# Designing a nanobody against a Rhodanobacteraceae integrase

Target, an integrase from Rhodanobacteraceae: MTLRKPHSGKYLRPASEIALQSEQRLHKSLVRIGNDAAHYLRCFRTAHGRQLALNRVNAGIYVWTEAVWEHAPNRFQTMRKKRYTEHQPRIATLEANAARLYKGNPADYWCFPTLGDLDAFTDWYKAL

Starting nanobody, numbered sequentially like the target: EVQLVESGGGLVQPGGSLRLSCVGSGRFSGVYDVGWYRQAPGQEPEFLARIDNDGNTNYADSVKGRFTISRDLAKSTVYLQMDYLKPEDTAVYYCNAFDGPEEPDAWGQGTQVTVSS

Modelled complex:
């Protein structure tokens, strides 16, 4: 017996509850950008034009941002997962939806333990 | 490349328990997450649970409270503890390694779970 791929428009990996809750919070705080039908990401920008993308299908709160790692307050140090140089590949969905986070630009990848951490980070990030 | 082998399936009475194992090799420790899916004949595959390298877990509503996913990093193994099993849990159970939307998922061969009187 072999697995069958779902029909077009259906995805085997559902969005996680924590990702949906995170998305709701970001909708209240940031400007939604990109394709609303994209399954794996929801993308946003700050009033100052900085971009942020939320992974929807991960078990935790995983977020892409512009390269701000060296400026981030100490409370977020343990939440930093990876810094991408402008040459490092990353998911192609970013190109169409949050181009400032895509290859050609440096970007940072974060995992926030709680929704409160996400809120605090977002408040800081949008002031930049 | 990631390779996965499931084990622990079998025949169990309603109300019983089973523990499935998924042993990984290759770049198993580097993937985004490992999860469990199941498929009954004639049905679409169903997501059950996932666990990532940071220890975050996520469950489908249909199994929340009855199934528990866990990981032993030293053994490169992910487990699915299934309690209070029901006849509708009868399916082939598959382990999955996900390394992003642009990489092919890795799948195990599947292990049959049958819940019957």
């Amino acid at each position: 017996m072999t697995l069958r791929k779902p029909h077009s428009g259906k995805y085997l990996r559902p969005a996680s509850e924590i990702a949906l809750q995170s998305e709701q919070r970001l909708h209240k705080s940031l400007v939604r950008i990109g394709n609303d039908a994209a399954h794996y990401l929801r993308c946003f920008r700050t009033a100052h034009g900085r971009q942020l993308a939320l992974n929807r299908v991960n078990a935790g709160i995983y977020v892409w941002t512009e390269a701000v790692w060296e400026h981030a307050p100490n409370r977020f140090q343990t939440m930093r997962k990876k810094r991408y140089t402008e040459h490092q590949p990353r998911i192609a969905t970013l190109e169409a939806n949050a181009a400032r986070l895509y290859k050609g630009n440096p970007a940072d990848y974060w995992c926030f333990p709680t929704l409160g951490d996400l809120d605090a980070f977002t408040d800081w990030y949008k002031a930049l | 490349e990631v390779q996965l082998v499931e084990s622990g399936g079998g025949l169990v009475q309603p109300g019983g328990s089973l523990r499935l194992s998924c042993v990984g090799s290759g770049r198993f420790s580097g993937v985004y997450d490992v999860g469990w899916y199941r498929q009954a004949p004639g049905q679409e595959p169903e997501f059950l649970a996932r666990i990532d390298n940071d220890g975050n877990t996520n469950y489908a509503d249909s199994v929340k409270g009855r199934f528990t996913i866990s990981r032993d990093l030293a053994k490169s193994t992910v487990y699915l503890q299934m309690d209070y099993l029901k006849p509708e849990d009868t399916a082939v159970y598959y382990c999955n390694a996900f390394d992003g939307p642009e990489e092919p998922d890795a799948w195990g061969q599947g292990t049959q779970v049958t819940v019957s009187s």

All structures here are computer models, and the binding outcomes are predictions drawn from them, not measurements.

## CDR2 and the CDR3 loop

With the starting nanobody as the reference, what do the CDR2 changes T57V and N58S do?

Result: Predicted binding is about the same, so the reference stays. Binder position 57 only grazes target A59 with either side chain. Serine at 58 keeps the asparagine's contact with A59 and gives up target S16 at little apparent cost.

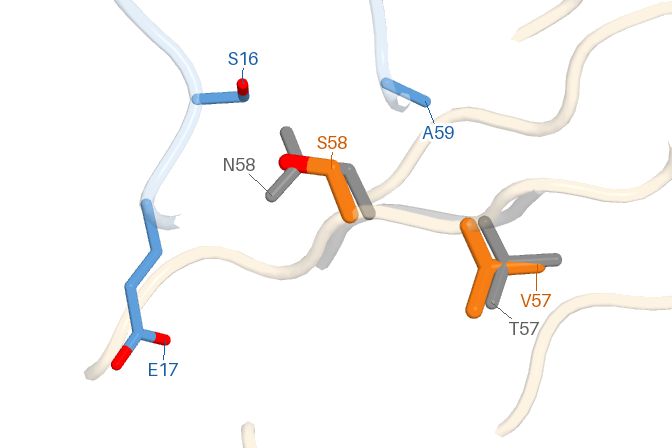
T57V and N58S near target S16, E17 and A59, with old side chains gray, new ones orange and target residues blue. Only one of the repeated predictions is pictured each time, with dashes for its possible hydrogen bonds; the description keeps to bonds found in a majority of the models.

What happens with D52N and N58F, both in CDR2?

Result: The mutant is predicted to bind far more weakly. It has no reliable docked arrangement, so its contacts are unknown. In the reference, binder D52 hydrogen-bonds to target Y62. Removing its charge or crowding target S16 and A59 with a ring could each be responsible.

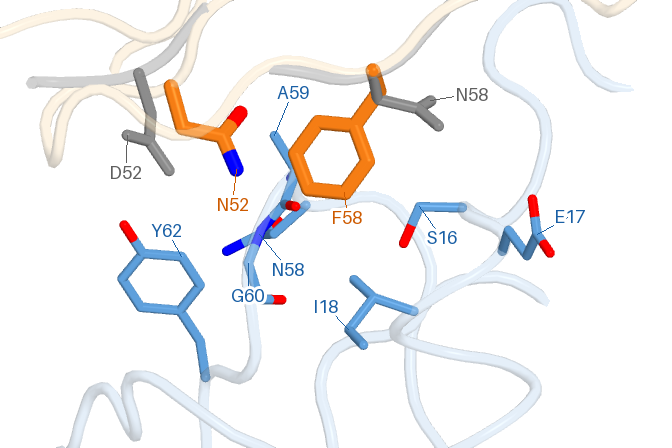
D52N and N58F overlaid on the reference pose, near target S16, A59 and Y62.

How does N58Y fare alongside E102N in CDR3?

Result: Predicted binding is much weaker, and the model cannot place the nanobody with confidence. Tyrosine puts another ring at binder position 58. Asparagine shortens and neutralizes binder E102, which lies against target I91 and A92 and hydrogen-bonds to the A92 backbone.

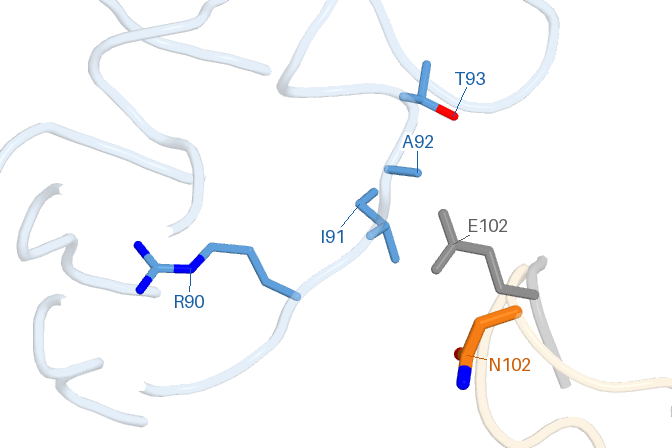
E102N overlaid on the reference pose, beside target R90 to T93.

What if two acids trade lengths, with D54E in CDR2 and E102D in CDR3?

Result: This mutant is predicted to bind more tightly and becomes the reference. The longer E54 gives up a hydrogen bond to target Y62, keeps the salt bridge to K81, and now rests against K81 and C111. D102 retains the glutamate's contacts. The added packing may explain the gain, though neither change is tested alone.

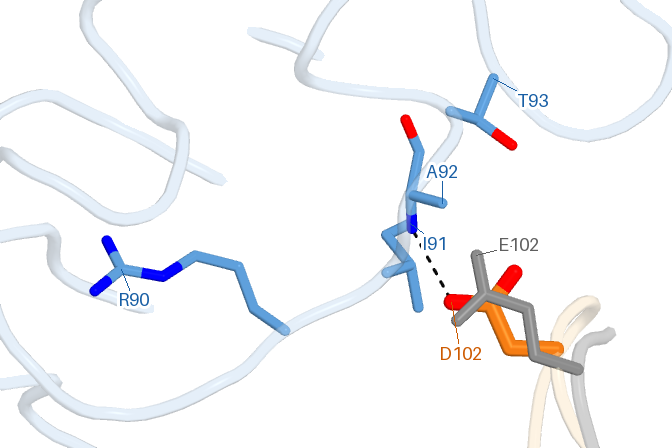
E102D beside target I91 and A92.

## Around the target's R13 and A59

What comes of pairing N58M with N96E in CDR3?

Result: Predicted binding is far weaker. Methionine still touches target S16 and A59, and E96 turns a hydrogen bond with target R13 into a salt bridge. However, the nanobody shifts: its D33 leaves R13, and its framework residues Y37 and P45 lose target L12. One new ion pair seems not to offset the rearrangement.

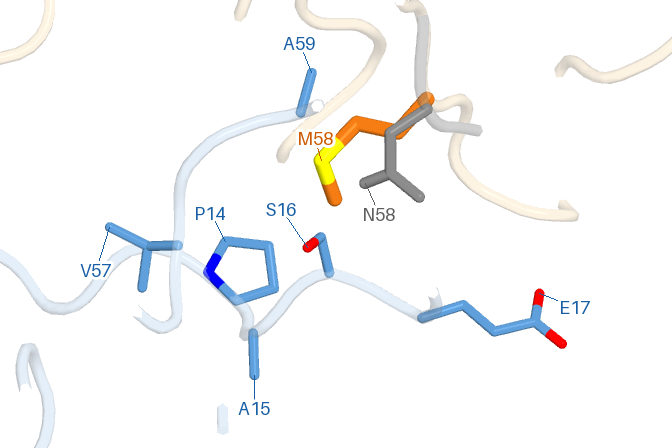
N58M near target S16 and A59.

How do D33Y in CDR1 and N56S in CDR2 affect the complex?

Result: Much weaker binding is predicted, with no dependable pose. Tyrosine cannot make binder D33's salt bridge to target R13, and serine may be too short to lie against target A59 and G60 as N56 does.

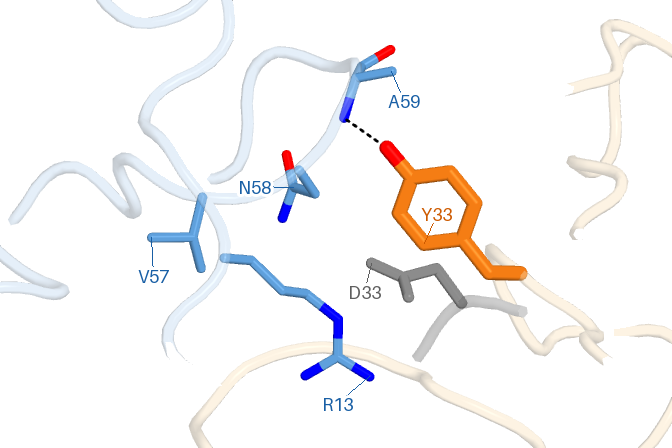
D33Y near target R13, V57, N58 and A59.

## The Y62 and K81 strands and the patch at I91

What follows from E54N with D102E?

Result: The mutant is predicted to bind more weakly. Binder N54 hydrogen-bonds to target Y62 and K81, but the salt bridge and the packing on K81 and C111 disappear. E102 keeps the bond to target A92's backbone while losing its packing on I91 and A92. Either loss could matter.

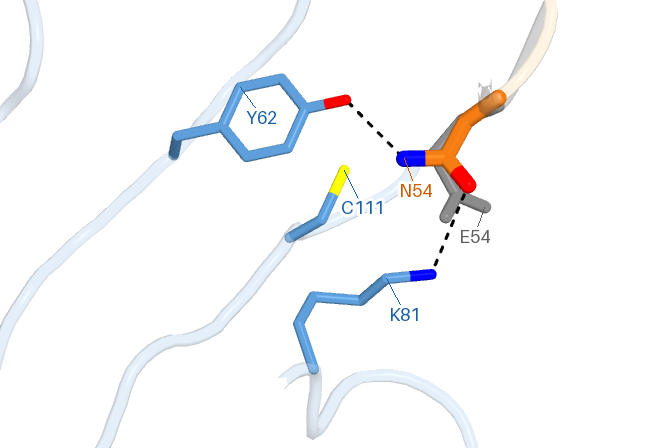
E54N among target Y62, K81 and C111.

What about the charge-preserving CDR2 changes R50K and D52E?

Result: Predicted binding is far weaker, and no convincing complex forms. Binder R50 hydrogen-bonds to the backbone of target P14 and V57, a span that lysine's single amino group may not cover. Glutamate lengthens the side chain facing target Y62. Shape probably matters as well as charge.

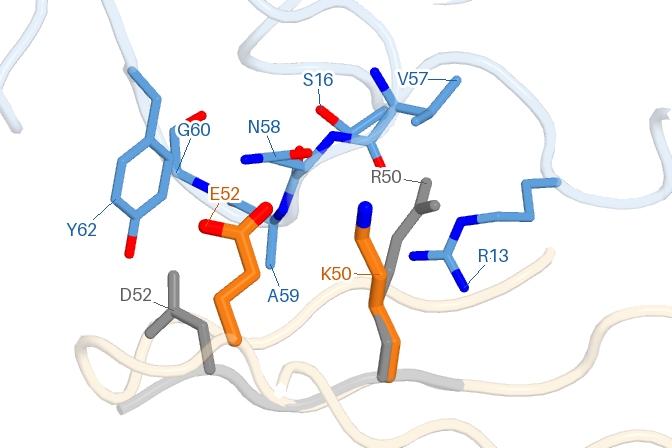
R50K and D52E overlaid on the reference pose, near target R13, V57 and Y62.

Where do N56E and D102F lead?

Result: The mutant is predicted to bind much more weakly, and its placement is uncertain. Glutamate brings charge and length to target A59 and G60. Phenylalanine might seem suited to target I91, but its ring cannot hydrogen-bond to the neighboring A92 backbone.

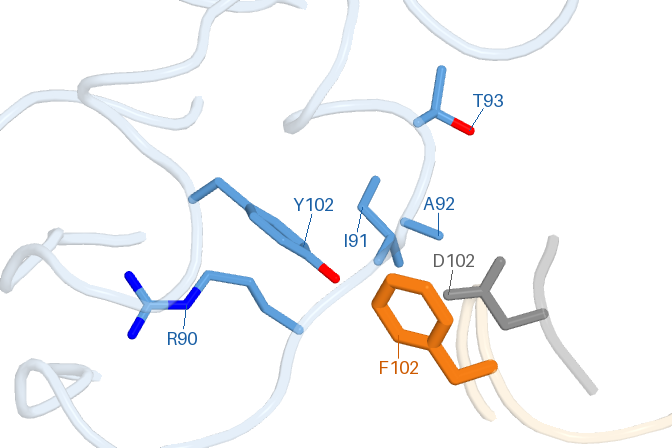
D102F overlaid on the reference pose, near target I91 and A92.

How does threonine do in two loops, as D52T and P101T?

Result: Predicted binding is far weaker, without a trustworthy pose. D52T removes the carboxylate facing target Y62. P101T replaces a rigid CDR3 ring that sits against target Y40 and I91. This mutant alone cannot separate the two effects.

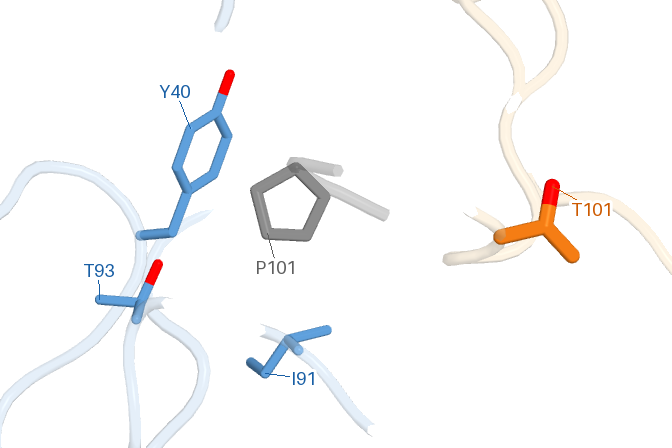
P101T overlaid on the reference pose, near target Y40, I91 and T93.

What is the effect of D33R with D102I?

Result: Binding is predicted to be much weaker, and the docking is again unresolved. Arginine puts a positive charge where the binder pairs with target R13, which may repel it. Isoleucine offers no side-chain hydrogen bond to target A92.

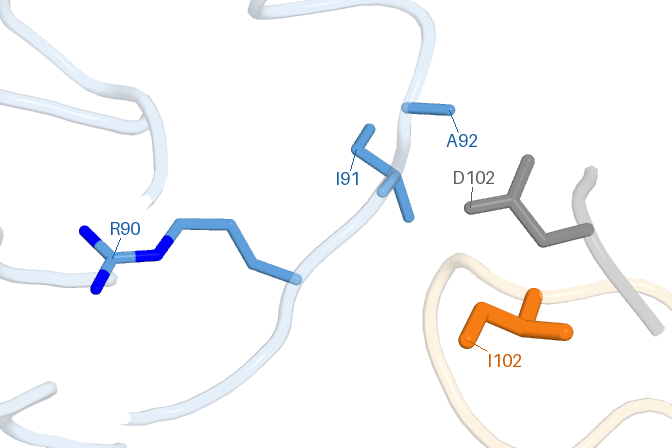
D102I overlaid on the reference pose, near target R90, I91 and A92.

## CDR1 and the target's V57 to G60 loop

What do Y32T in CDR1 and N58D in CDR2 bring?

Result: Predicted binding is stronger, and both changes enter the reference. Binder D58 keeps its packing on target S16 and A59 and adds a hydrogen bond to the E17 backbone, despite that residue's like charge. Binder position 32 barely meets the target before or after. Binder D33 trades its R13 salt bridge for a hydrogen bond to target N58, and binder R50 gains contact with S16. The new backbone bond plausibly helps, but Y32T may contribute.

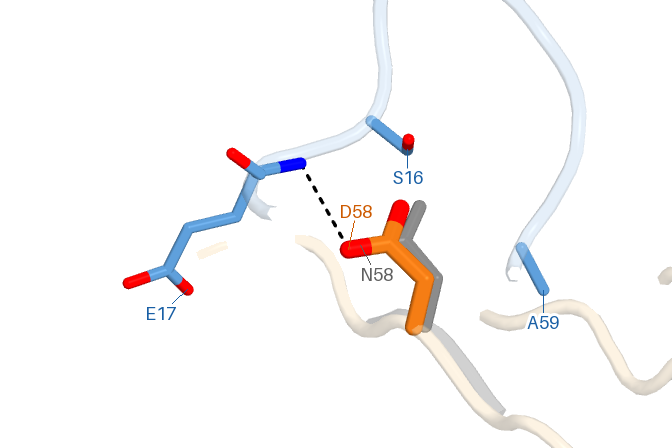
N58D beside target S16, E17 and A59.

How does D33H combine with P101T?

Result: Predicted binding is essentially unchanged, so the reference stays. The pose shifts, with binder H33 lying against target N58, A59 and Y62 and bonding to the A59 backbone. Binder T101 reaches target W64, Y84 and Y109, while binder F98 loses Y40 and D102 loses I91. Gains and losses appear to balance. Since P101T is tolerated here, suspicion for the earlier drop falls more on D52T.

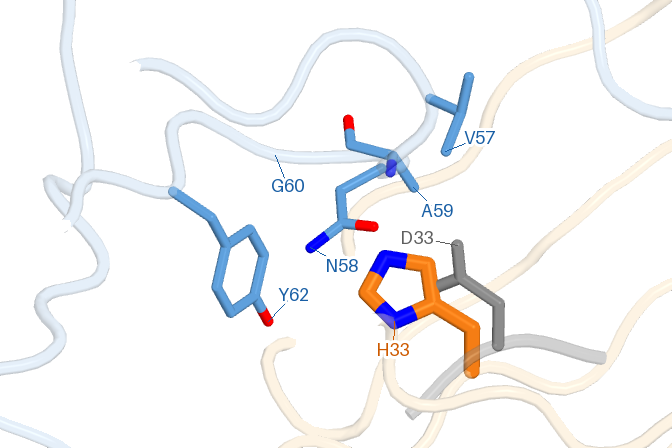
D33H near target N58, A59 and Y62.

What happens when D52R accompanies D105E in CDR3?

Result: The mutant is predicted to bind far more weakly. E105 preserves the aspartate's salt bridge to target R13, but R52 loses target Y62 and bonds to the backbone of A59 instead of G60. The nanobody shifts, breaking its E54 salt bridge to target K81. The long, positive arginine is the likelier cause.

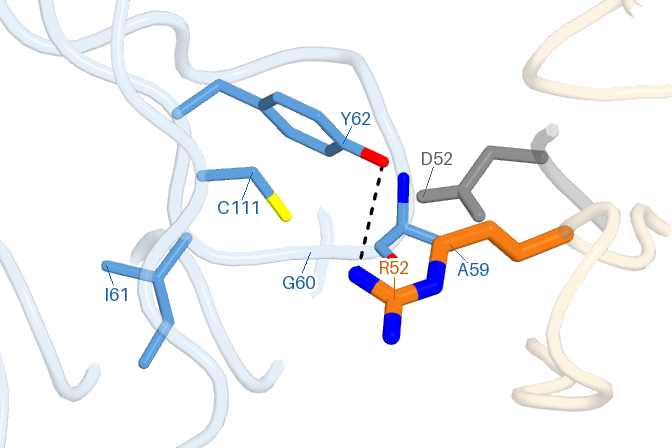
D52R near target A59, G60 and Y62.

What do D33E and N56R do together?

Result: Predicted binding is much weaker. Binder E33 keeps target N58 and adds bonds to R13 and the A59 backbone. Binder R56, however, leaves target A59 and G60 for the F112 backbone, and binder D52 loses its bond to G60. Disturbing this part of CDR2 may outweigh the additions.

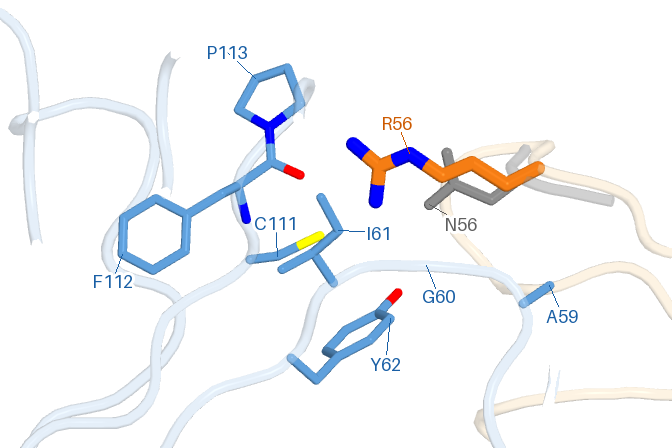
N56R near target A59, G60 and F112.

## CDR3 at the target's Y40 and I91

How does the nanobody respond to F98L and D102S, both in CDR3?

Result: It is predicted to bind far more weakly, with no settled pose. Binder F98 lies against target R13, Y40 and V57, and leucine lacks its broad aromatic face. Serine removes the acid that bonds to target A92's backbone. Either change could be at fault.

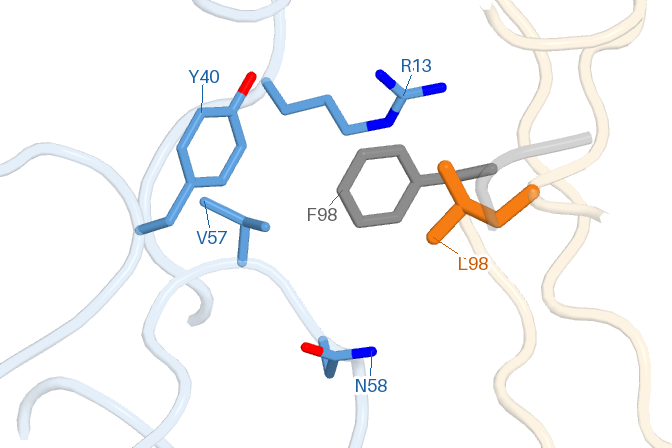
F98L overlaid on the reference pose, near target R13, Y40 and V57.

## What this target wants from a binder

The best design carries Y32T, D54E, N58D and E102D. It is predicted to bind far more tightly than the starting nanobody, and its modeled interface is confident.

Final sequence: EVQLVESGGGLVQPGGSLRLSCVGSGRFSGVTDVGWYRQAPGQEPEFLARIDNEGNTDYADSVKGRFTISRDLAKSTVYLQMDYLKPEDTAVYYCNAFDGPDEPDAWGQGTQVTVSS

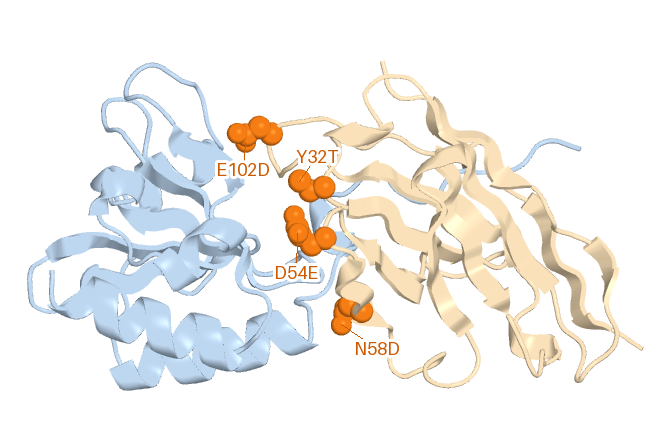
The whole final complex, with the target pale blue, the binder pale orange and side chains that differ from the start as orange spheres.

In CDR2, the predictions favor R50 for bonding to the target's backbone, D52 against target Y62, N56 against A59 and G60, and glutamate at 54 reaching K81. Binder position 58 appears to suit a small polar side chain, with aspartate in the best design.

In CDR3, they favor aromatic F98 against target R13, Y40 and V57, and an acid, preferably aspartate, at 102 beside I91 and A92. Binder N96 and D105 engage R13, while framework residues Y37, P45 and F47 cover target L12 and P14. Binder positions 33 and 101 allow some variation, since histidine and threonine are tolerated together.

The predictions argue against bulky residues at binder position 58, replacing D52 or N56, and removing the acid at 102. Because changes always come in pairs, each preference is an inference. An extra salt bridge is not enough for stronger predicted binding when neighboring contacts are lost.